# Reshaping a Minibinder for 8-oxo-dGTP Diphosphatase

The target is a bacterial 8-oxo-dGTP diphosphatase, an enzyme that removes an oxidized, mutagenic nucleotide from the cell.

Target sequence: MRRKIRVVGAMIERDGKYLITQRPARASLPLLWEFPGGRVEPGETDEEALARELSEEMGIEVAVGPRVIHVEHAYESYDIDFCVYRCRHVDGVIQHQGVNDHRWVSPHELDDYEFPAADEKTIAKLLGL

The site combines a largely hydrophobic sheet with neighboring loops and helices that carry several charges. A 63-residue minibinder meets it with two helices.

Starting binder: EKEIEEIEKKRKKLKTLLKILIAIAFSKLDVFGEENGDDGDSTHQIKIDLLKEIKEQFREYYK

Structure prediction before any mutation:
């Protein structure tokens, strides 16, 4: 059976910093840090999915801006469609409704936080990122 | 001199963007793998393939 997985991520930038969130203690990969986003549900556009995810997780409203990257891959078991959008925080005070915590971080501070797939920094370094 | 500085500034911003894109992709793929009971090897290969695609789409910024 072949599933299509559509995933969207948000680059929410404020004053040179980016929003990251901590996964809830009761979720898979508990207490690890990640960027906002999630799966796109059937019938949603990417923008609708981002708005829903951010409202559900943190009670905020964002303006979804340009798509920064779009990657598609077909695998035997599923197809993956991955997009990242630049977003701006428009309204609402960040609440921890679906996340454990949040931070606004500069790119250099990212190394101070534990993200899922602890080897991703090593892989990026090997590929010259 | 000003032109060289602007090119270097653009490259630095793009490297930051790529680092963030990779972090996003890996985080979301790991959540997907955990939710579907993946053994990790498939998720790792998907990450490698996505890194190659990201690198190809931004080829002008790699040396």
């Amino acid at each position: 059976m072949r599933r299509k997985i559509r995933v969207v991520g948000a680059m929410i930038e404020r004053d040179g910093k980016y929003l990251i969130t901590q996964r809830p203690a009761r979720a898979s990969l508990p207490l690890l840090w990640e960027f906002p986003g999630g799966r796109v549900e059937p019938g949603e556009t990417d923008e609708e999915a981002l708005a829903r995810e951010l409202s559900e997780e943190m009670g905020i409203e964002v303006a979804v801006g340009p798509r920064v990257i779009h990657v598609e891959h077909a695998y035997e078991s599923y197809d993956i469609d991955f997009c990242v959008y630049r977003c701006r925080h428009v309204d609402g005070v960040i609440q921890h409704q679906g996340v454990n915590d949040h931070r606004w971080v500069s790119p250099h501070e990212l190394d101070d936080y534990e993200f899922p797939a602890a080897d991703e920094k090593t892989i990026a370094k090997l590929l010259g990122l | 001199e000003k032109e060289i500085e602007e090119i270097e500034k653009k490259r630095k911003k793009l490297k930051t963007l790529l680092k963030i894109l990779i972090a996003i992709a890996f985080s979301k793929l790991d959540v997907f793998g955990e939710e579907n009971g993946d053994d990790g090897d498939s998720t790792h290969q998907i990450k490698i393939d996505l890194l190659k695609e990201i690198k190809e789409q931004f080829r002008e910024y790699y040396k």

All structures and binding effects here are computed, and none has been tested experimentally. Each mutant is built from and compared with the baseline, the best design so far. Substituted residues belong to the binder, and the partners they contact belong to the target.

## V31I and I46S

Val31 touches the target's Arg23, while Ile46 rests against Tyr75, Tyr78 and Ile80. Substituting both is predicted to impair binding. The mutant has no reliable placement on the target. Serine may be too small and polar for that aromatic patch, although V31I could also contribute.

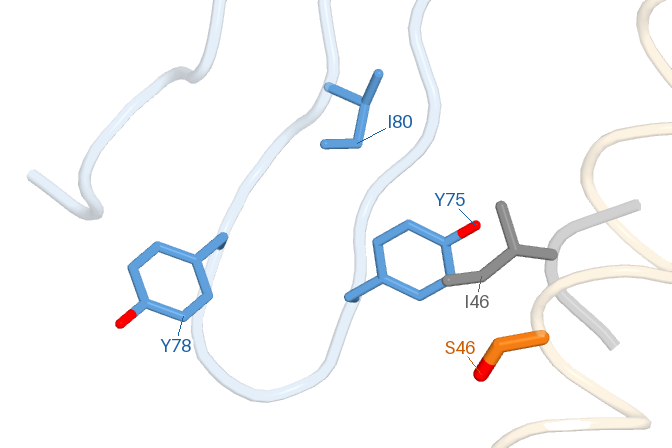
I46S beside target Tyr75, Tyr78 and Ile80, with the old side chain gray, the new one orange and target residues blue. Dashes in these pictures mark polar contacts in a single prediction; the text goes by what most predictions agree on, which may be fewer bonds.

## F26N and N36E

In the first helix, Phe26 contacts the target's Ala117 and Ile123, and Asn36 grazes Arg3 and Arg39. With these substitutions the modelled interface improves, and the mutant becomes the baseline. Glu36 forms salt bridges with both arginines, whereas Asn26 only brushes Pro116, Ala118 and Ile123. Charge pairing is a plausible explanation, but neither substitution is tested alone.

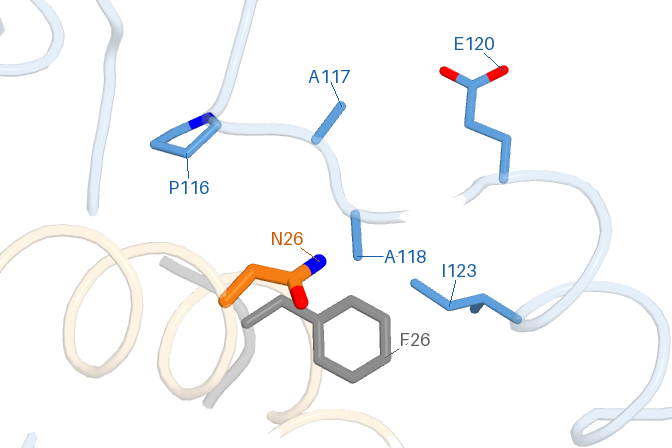
F26N near target Pro116, Ala117, Ala118 and Ile123.

## S27M, K28R and Q57K

Ser27 sits against the target's Pro116. Lys28 touches Val7, pairs with Glu34 and hydrogen-bonds to the backbone of Phe35 and Gly37, while Gln57 bonds to the His70 backbone. The combination is predicted to destabilize the complex severely. No dependable binding arrangement emerges, so the three effects cannot be separated.

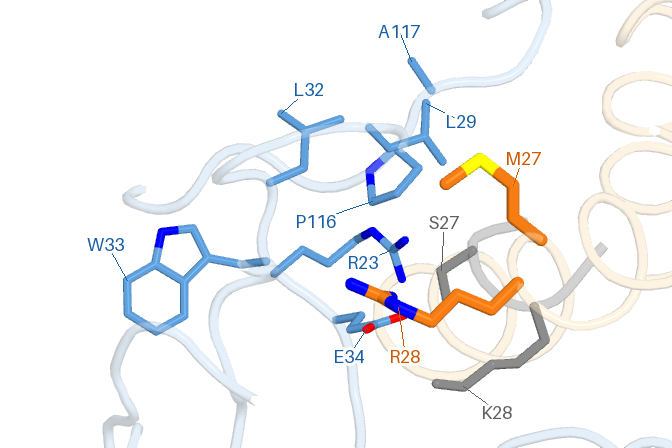
K28R and S27M, overlaid on the baseline pose, near target Arg23, Glu34 and Pro116.

## L21R, S27F and K52W

Leu21 lies on the target's Val68, Ile69 and Val84, Ser27 on Pro116, and Lys52 on Leu126. Here the modelled interface deteriorates sharply, leaving the binder's position uncertain. Placing a charge among nonpolar sheet residues is probably costly, and the two new aromatic rings may add crowding.

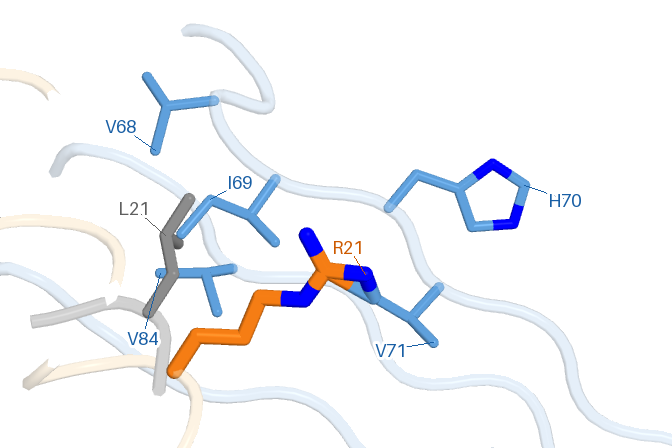
L21R among target Val68, Ile69 and Val84.

## S27M and S42D

Ser27 adjoins the target's Pro116, whereas Ser42, in the second helix, has no lasting partner. The pair is predicted to impair binding greatly. The model cannot place this mutant with confidence. Suspicion falls on the contacting position, 27, but the added negative charge is not excluded.

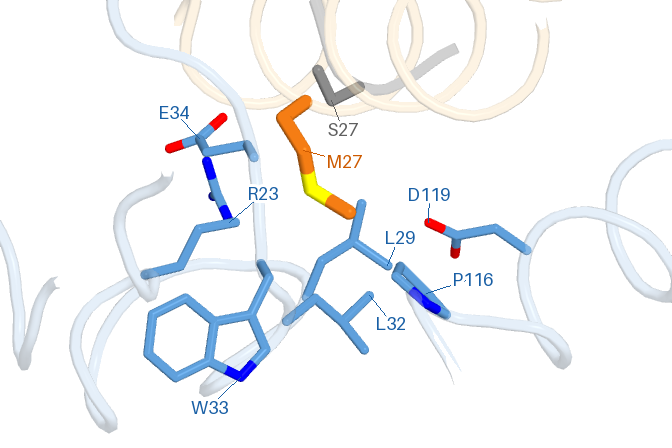
S27M near target Arg23, Leu32, Glu34 and Pro116.

## F32W, L50K and K55Q

Phe32 meets the target's Ile5 and Arg39, Leu50 touches Val71 and Phe82, and Lys55 contacts Leu126 and Leu127, bonding to the former's backbone. A large destabilization of the complex is predicted, with no well-defined binding mode. Lysine seems poorly suited to the nonpolar surroundings of position 50, though any of the three could be responsible.

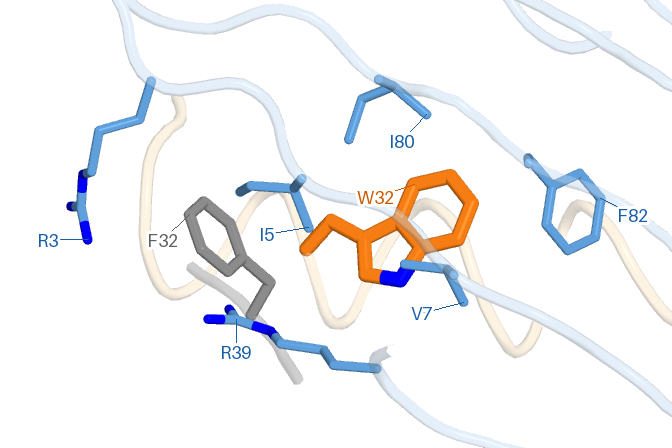
F32W near target Ile5, Arg39 and Ile80.

## L17F and K28A

Leu17 contacts the target's Met11 and Val68, and Lys28 supplies a salt bridge to Glu34 and backbone hydrogen bonds. The modelled interface deteriorates in this mutant. Phe17 keeps both partners, but Ala28 retains only a contact with Val7. A methyl group cannot replace lysine's polar network, which makes K28A the likelier cause.

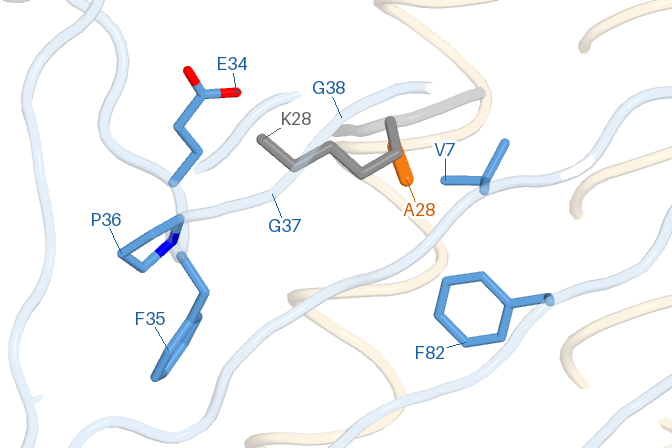
K28A facing target Val7, Glu34, Phe35 and Gly37.

## S27M and K28R

These neighbors address the target's Pro116 and the region around Glu34, respectively. Enlarging both is predicted to impair binding markedly. Again the complex has no trustworthy geometry, showing that the earlier triple mutant's loss can occur without Q57K. Two adjacent, larger side chains may be hard to fit into this baseline.

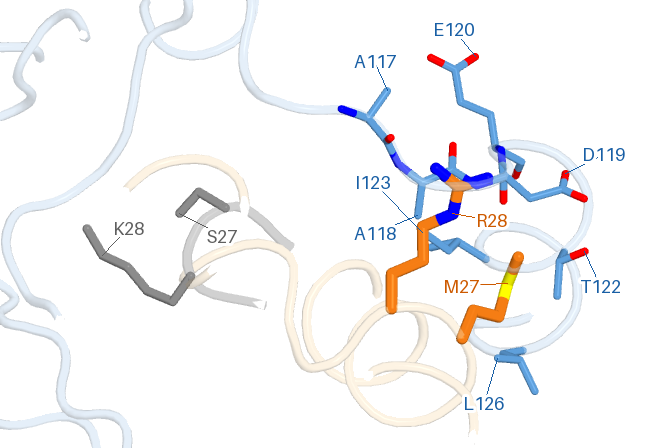
K28R and S27M, overlaid on the baseline pose, with target Ala117, Asp119, Glu120 and Ile123.

## L17M, I20V and F58V

Leu17 touches the target's Met11 and Val68, and Ile20 nestles among Met11, Tyr18, Phe35 and Leu110. Phe58 has no persistent contact in this baseline. Together the substitutions are predicted to destabilize the complex. Met17 loses Val68, Val20 loses Leu110, and Val58 only skims Ile69, suggesting that the hydrophobic surface is less fully covered.

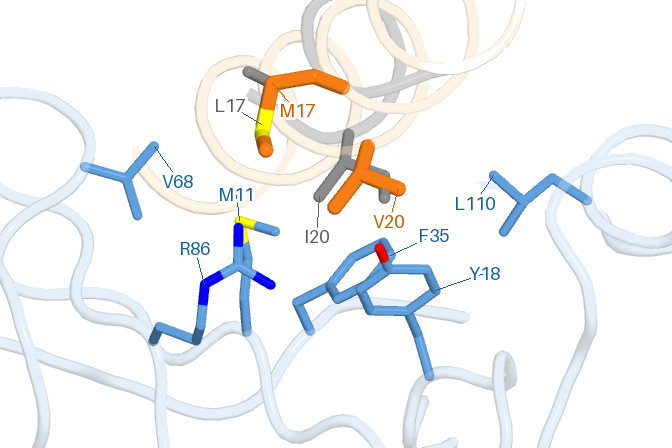
I20V and L17M against target Met11, Tyr18, Phe35, Val68 and Leu110.

## L18F, S27D and L50Q

Leu18 contacts the target's Leu127, Ser27 its Pro116, and Leu50 its Val71 and Phe82. The modelled interface deteriorates drastically, and the binder's placement is unresolved. Gln50 may suit its nonpolar neighbors poorly, and Asp27 may be repelled by the target's Glu34, but both explanations are tentative.

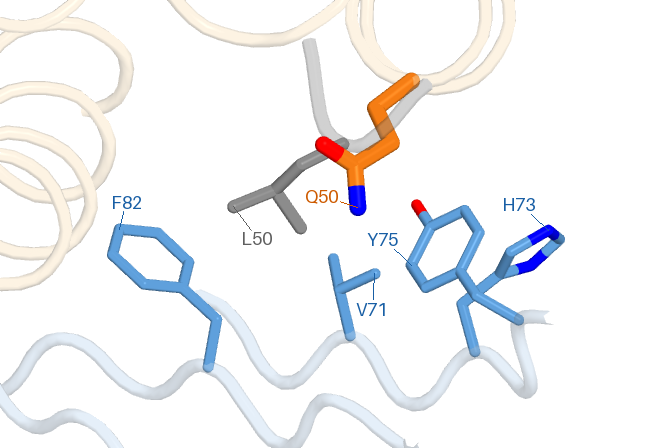
L50Q, overlaid on the baseline pose, near target Val71, His73, Tyr75 and Phe82.

## A23R, A25L and Y61R

Ala23 and Ala25 touch the target's Phe35 and Phe82, respectively, while Tyr61 lacks a regular partner. This mutant is predicted to improve binding substantially and becomes the baseline.

Arg23 of the binder forms salt bridges with Asp111 and Glu120, bonds to the Leu110 backbone and lies against Phe115. Its long, positively charged side chain appears well matched to this acidic region. Leu25 offers Phe82 a larger nonpolar surface, and Arg61 bonds to the Val68 backbone. Each may contribute to the gain.

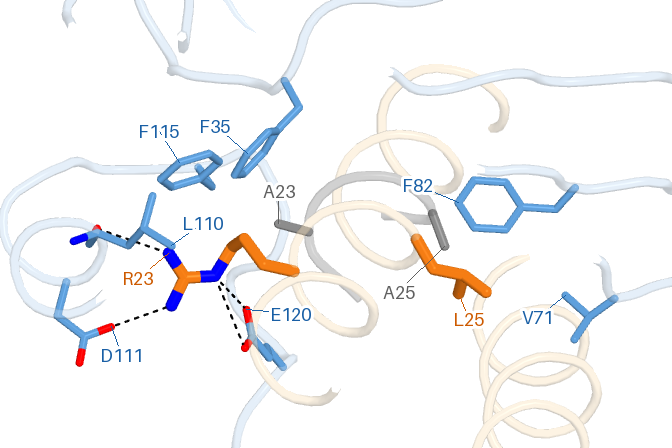
A23R and A25L with target Phe82, Leu110, Asp111, Phe115 and Glu120.

## T16D and K28R

Thr16 rests on the target's Pro107, and Lys28 now touches Phe82 as well as pairing with Glu34. The substitutions are predicted to impair binding. Asp16 keeps its contact and Arg28 keeps the salt bridge, but the latter approaches the target's Arg23. Meanwhile, the binder's own Arg23 loses its bond to Leu110. Repulsion or the new charge beside proline could be at fault.

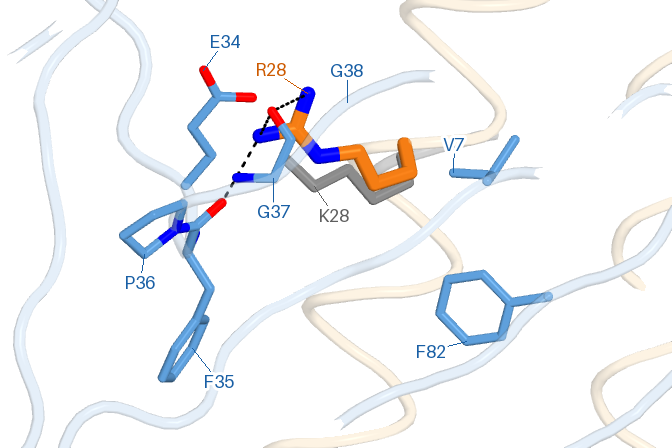
K28R near target Val7, Glu34, Gly37 and Phe82.

## S27M and D38V

Ser27 still lies against the target's Pro116, and Asp38, in the connecting loop, has no stable contact. Predicted binding is essentially unchanged, so the baseline stays. Met27 reaches the target's Arg23, Leu32 and Glu34 as well as Pro116, and Val38 grazes Tyr78, but some contacts elsewhere disappear. Methionine can evidently fit here, so its earlier setbacks probably depended on the accompanying sequence.

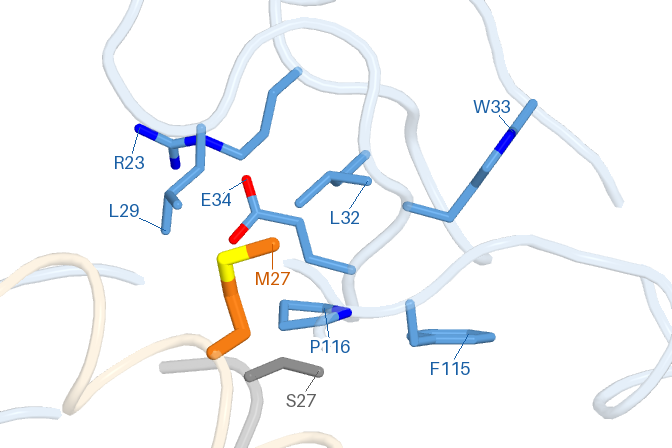
S27M among target Arg23, Leu32, Glu34 and Pro116.

## K28R, Q45K and E53Q

Lys28 pairs with the target's Glu34, Gln45 lightly touches Tyr75, and Glu53 contacts Val71. With all three replaced, the modelled interface deteriorates. Arg28 preserves the salt bridge but loses Val7, Lys45 finds no steady partner, and Gln53 adds a bond to the Glu72 backbone. The binder's Asp49 also loses its bond to Tyr75. These mixed changes identify no single cause.

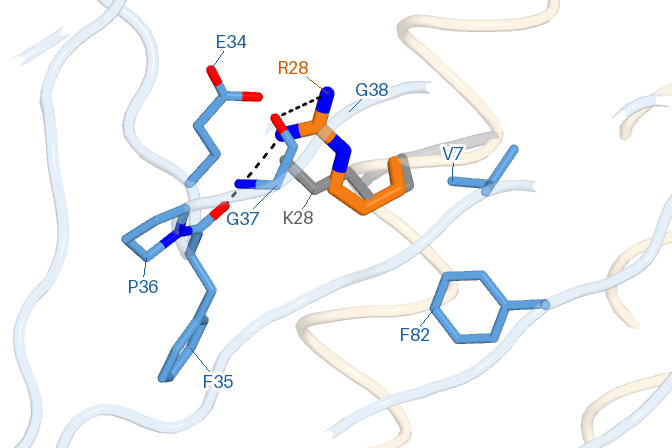
K28R with target Val7, Glu34, Phe35 and Gly37.

## K28R, L50M and E53Q

Lys28 and Glu53 start from the same contacts, and Leu50 lies along the target's Val71 and Glu72. The predicted stability of the complex hardly changes, and the baseline is retained. Met50 extends to Ile80 and Phe82, while Arg28 and Gln53 behave much as before. The extra packing may offset losses elsewhere, or Q45K may have burdened the preceding mutant.

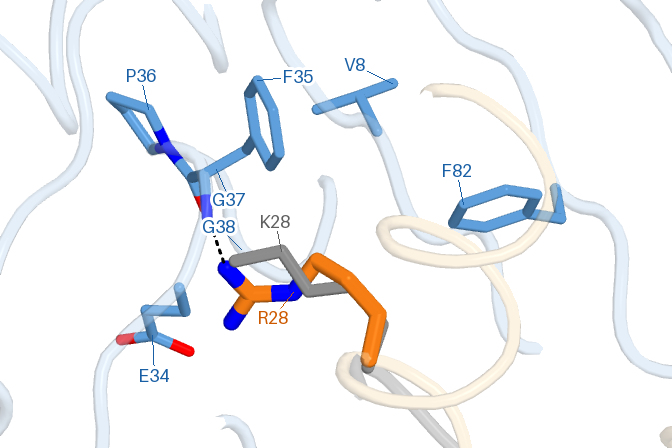
K28R beside target Glu34, Phe35, Gly37 and Phe82.

## E34K

The binder's Glu34, near the end of the first helix, touches the target's Leu29. Reversing its charge is predicted to stabilize the complex, and Lys34 joins the baseline. It touches the same leucine and forms no new salt bridge, so the contacts do not explain the gain.

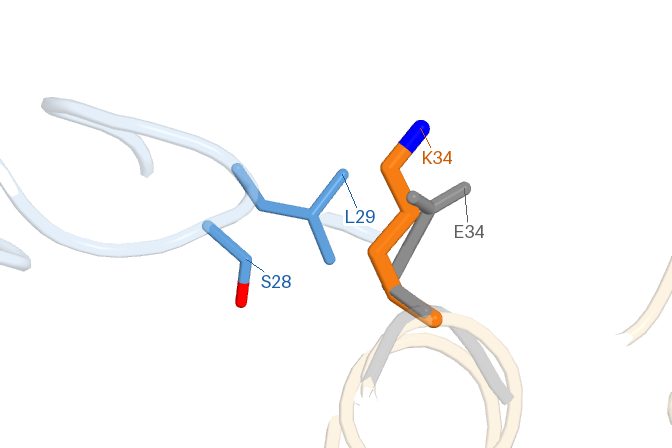
E34K beside target Ser28 and Leu29.

## K55I

Lys55 hydrogen-bonds to the backbone of the target's Leu127 and contacts the terminal Leu129. This single substitution is predicted to impair binding severely and is not kept. Ile55 touches both leucines but loses the hydrogen bond. The end of the target chain apparently favors a flexible, positively charged donor over additional hydrophobic contact.

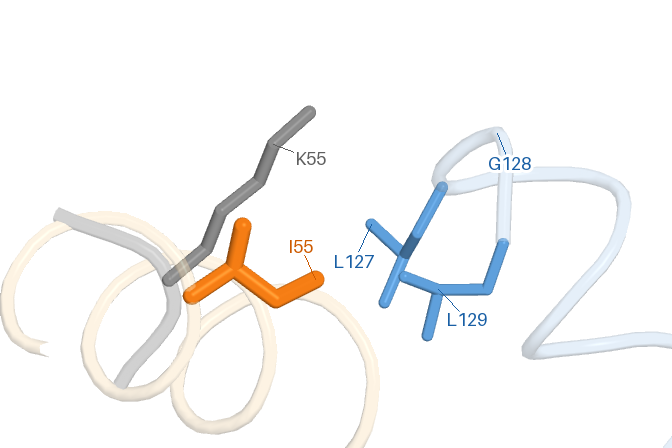
K55I next to target Leu127, Gly128 and Leu129.

## The resulting design

The best design carries A23R, A25L, F26N, E34K, N36E and Y61R. It is predicted to bind far better than the starting binder, and its interface is modelled with confidence.

Final binder: EKEIEEIEKKRKKLKTLLKILIRILNSKLDVFGKEEGDDGDSTHQIKIDLLKEIKEQFRERYK

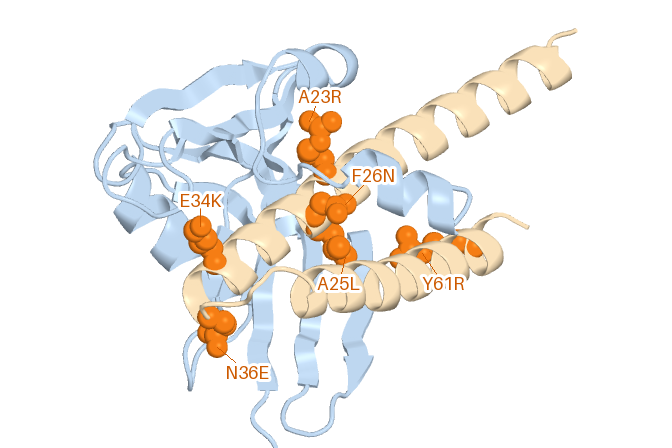
The final complex, with the target pale blue, the binder pale orange and side chains that differ from the start as orange spheres.

## What the target favors

The predictions favor a hydrophobic center. Binder Leu17, Ile20, Leu21, Ile24 and Leu25 cover target Met11, Phe35, Val68, Phe82 and Val84, while Ile46 and Leu50 cover the region of Val71, Tyr75 and Ile80. Mutants that put polar or charged residues at 21, 46 or 50 fare poorly, although always alongside other substitutions.

Around this center, the models favor long side chains with specific polar partners: binder Arg23 for target Asp111 and Glu120, Lys28 for Glu34 and the adjacent backbone, Glu36 for Arg39, and Arg61 for the Val68 backbone. The clearest evidence comes from single substitutions, which favor lysine over glutamate at binder position 34 and, strongly, lysine over isoleucine at 55.

Serine at 27 and lysine at 28 remain the safer choices, since methionine and arginine there appear in mutants predicted to be neutral at best. Above all, avoid trading a polar anchor for nonpolar contact, or introducing charge into the hydrophobic center.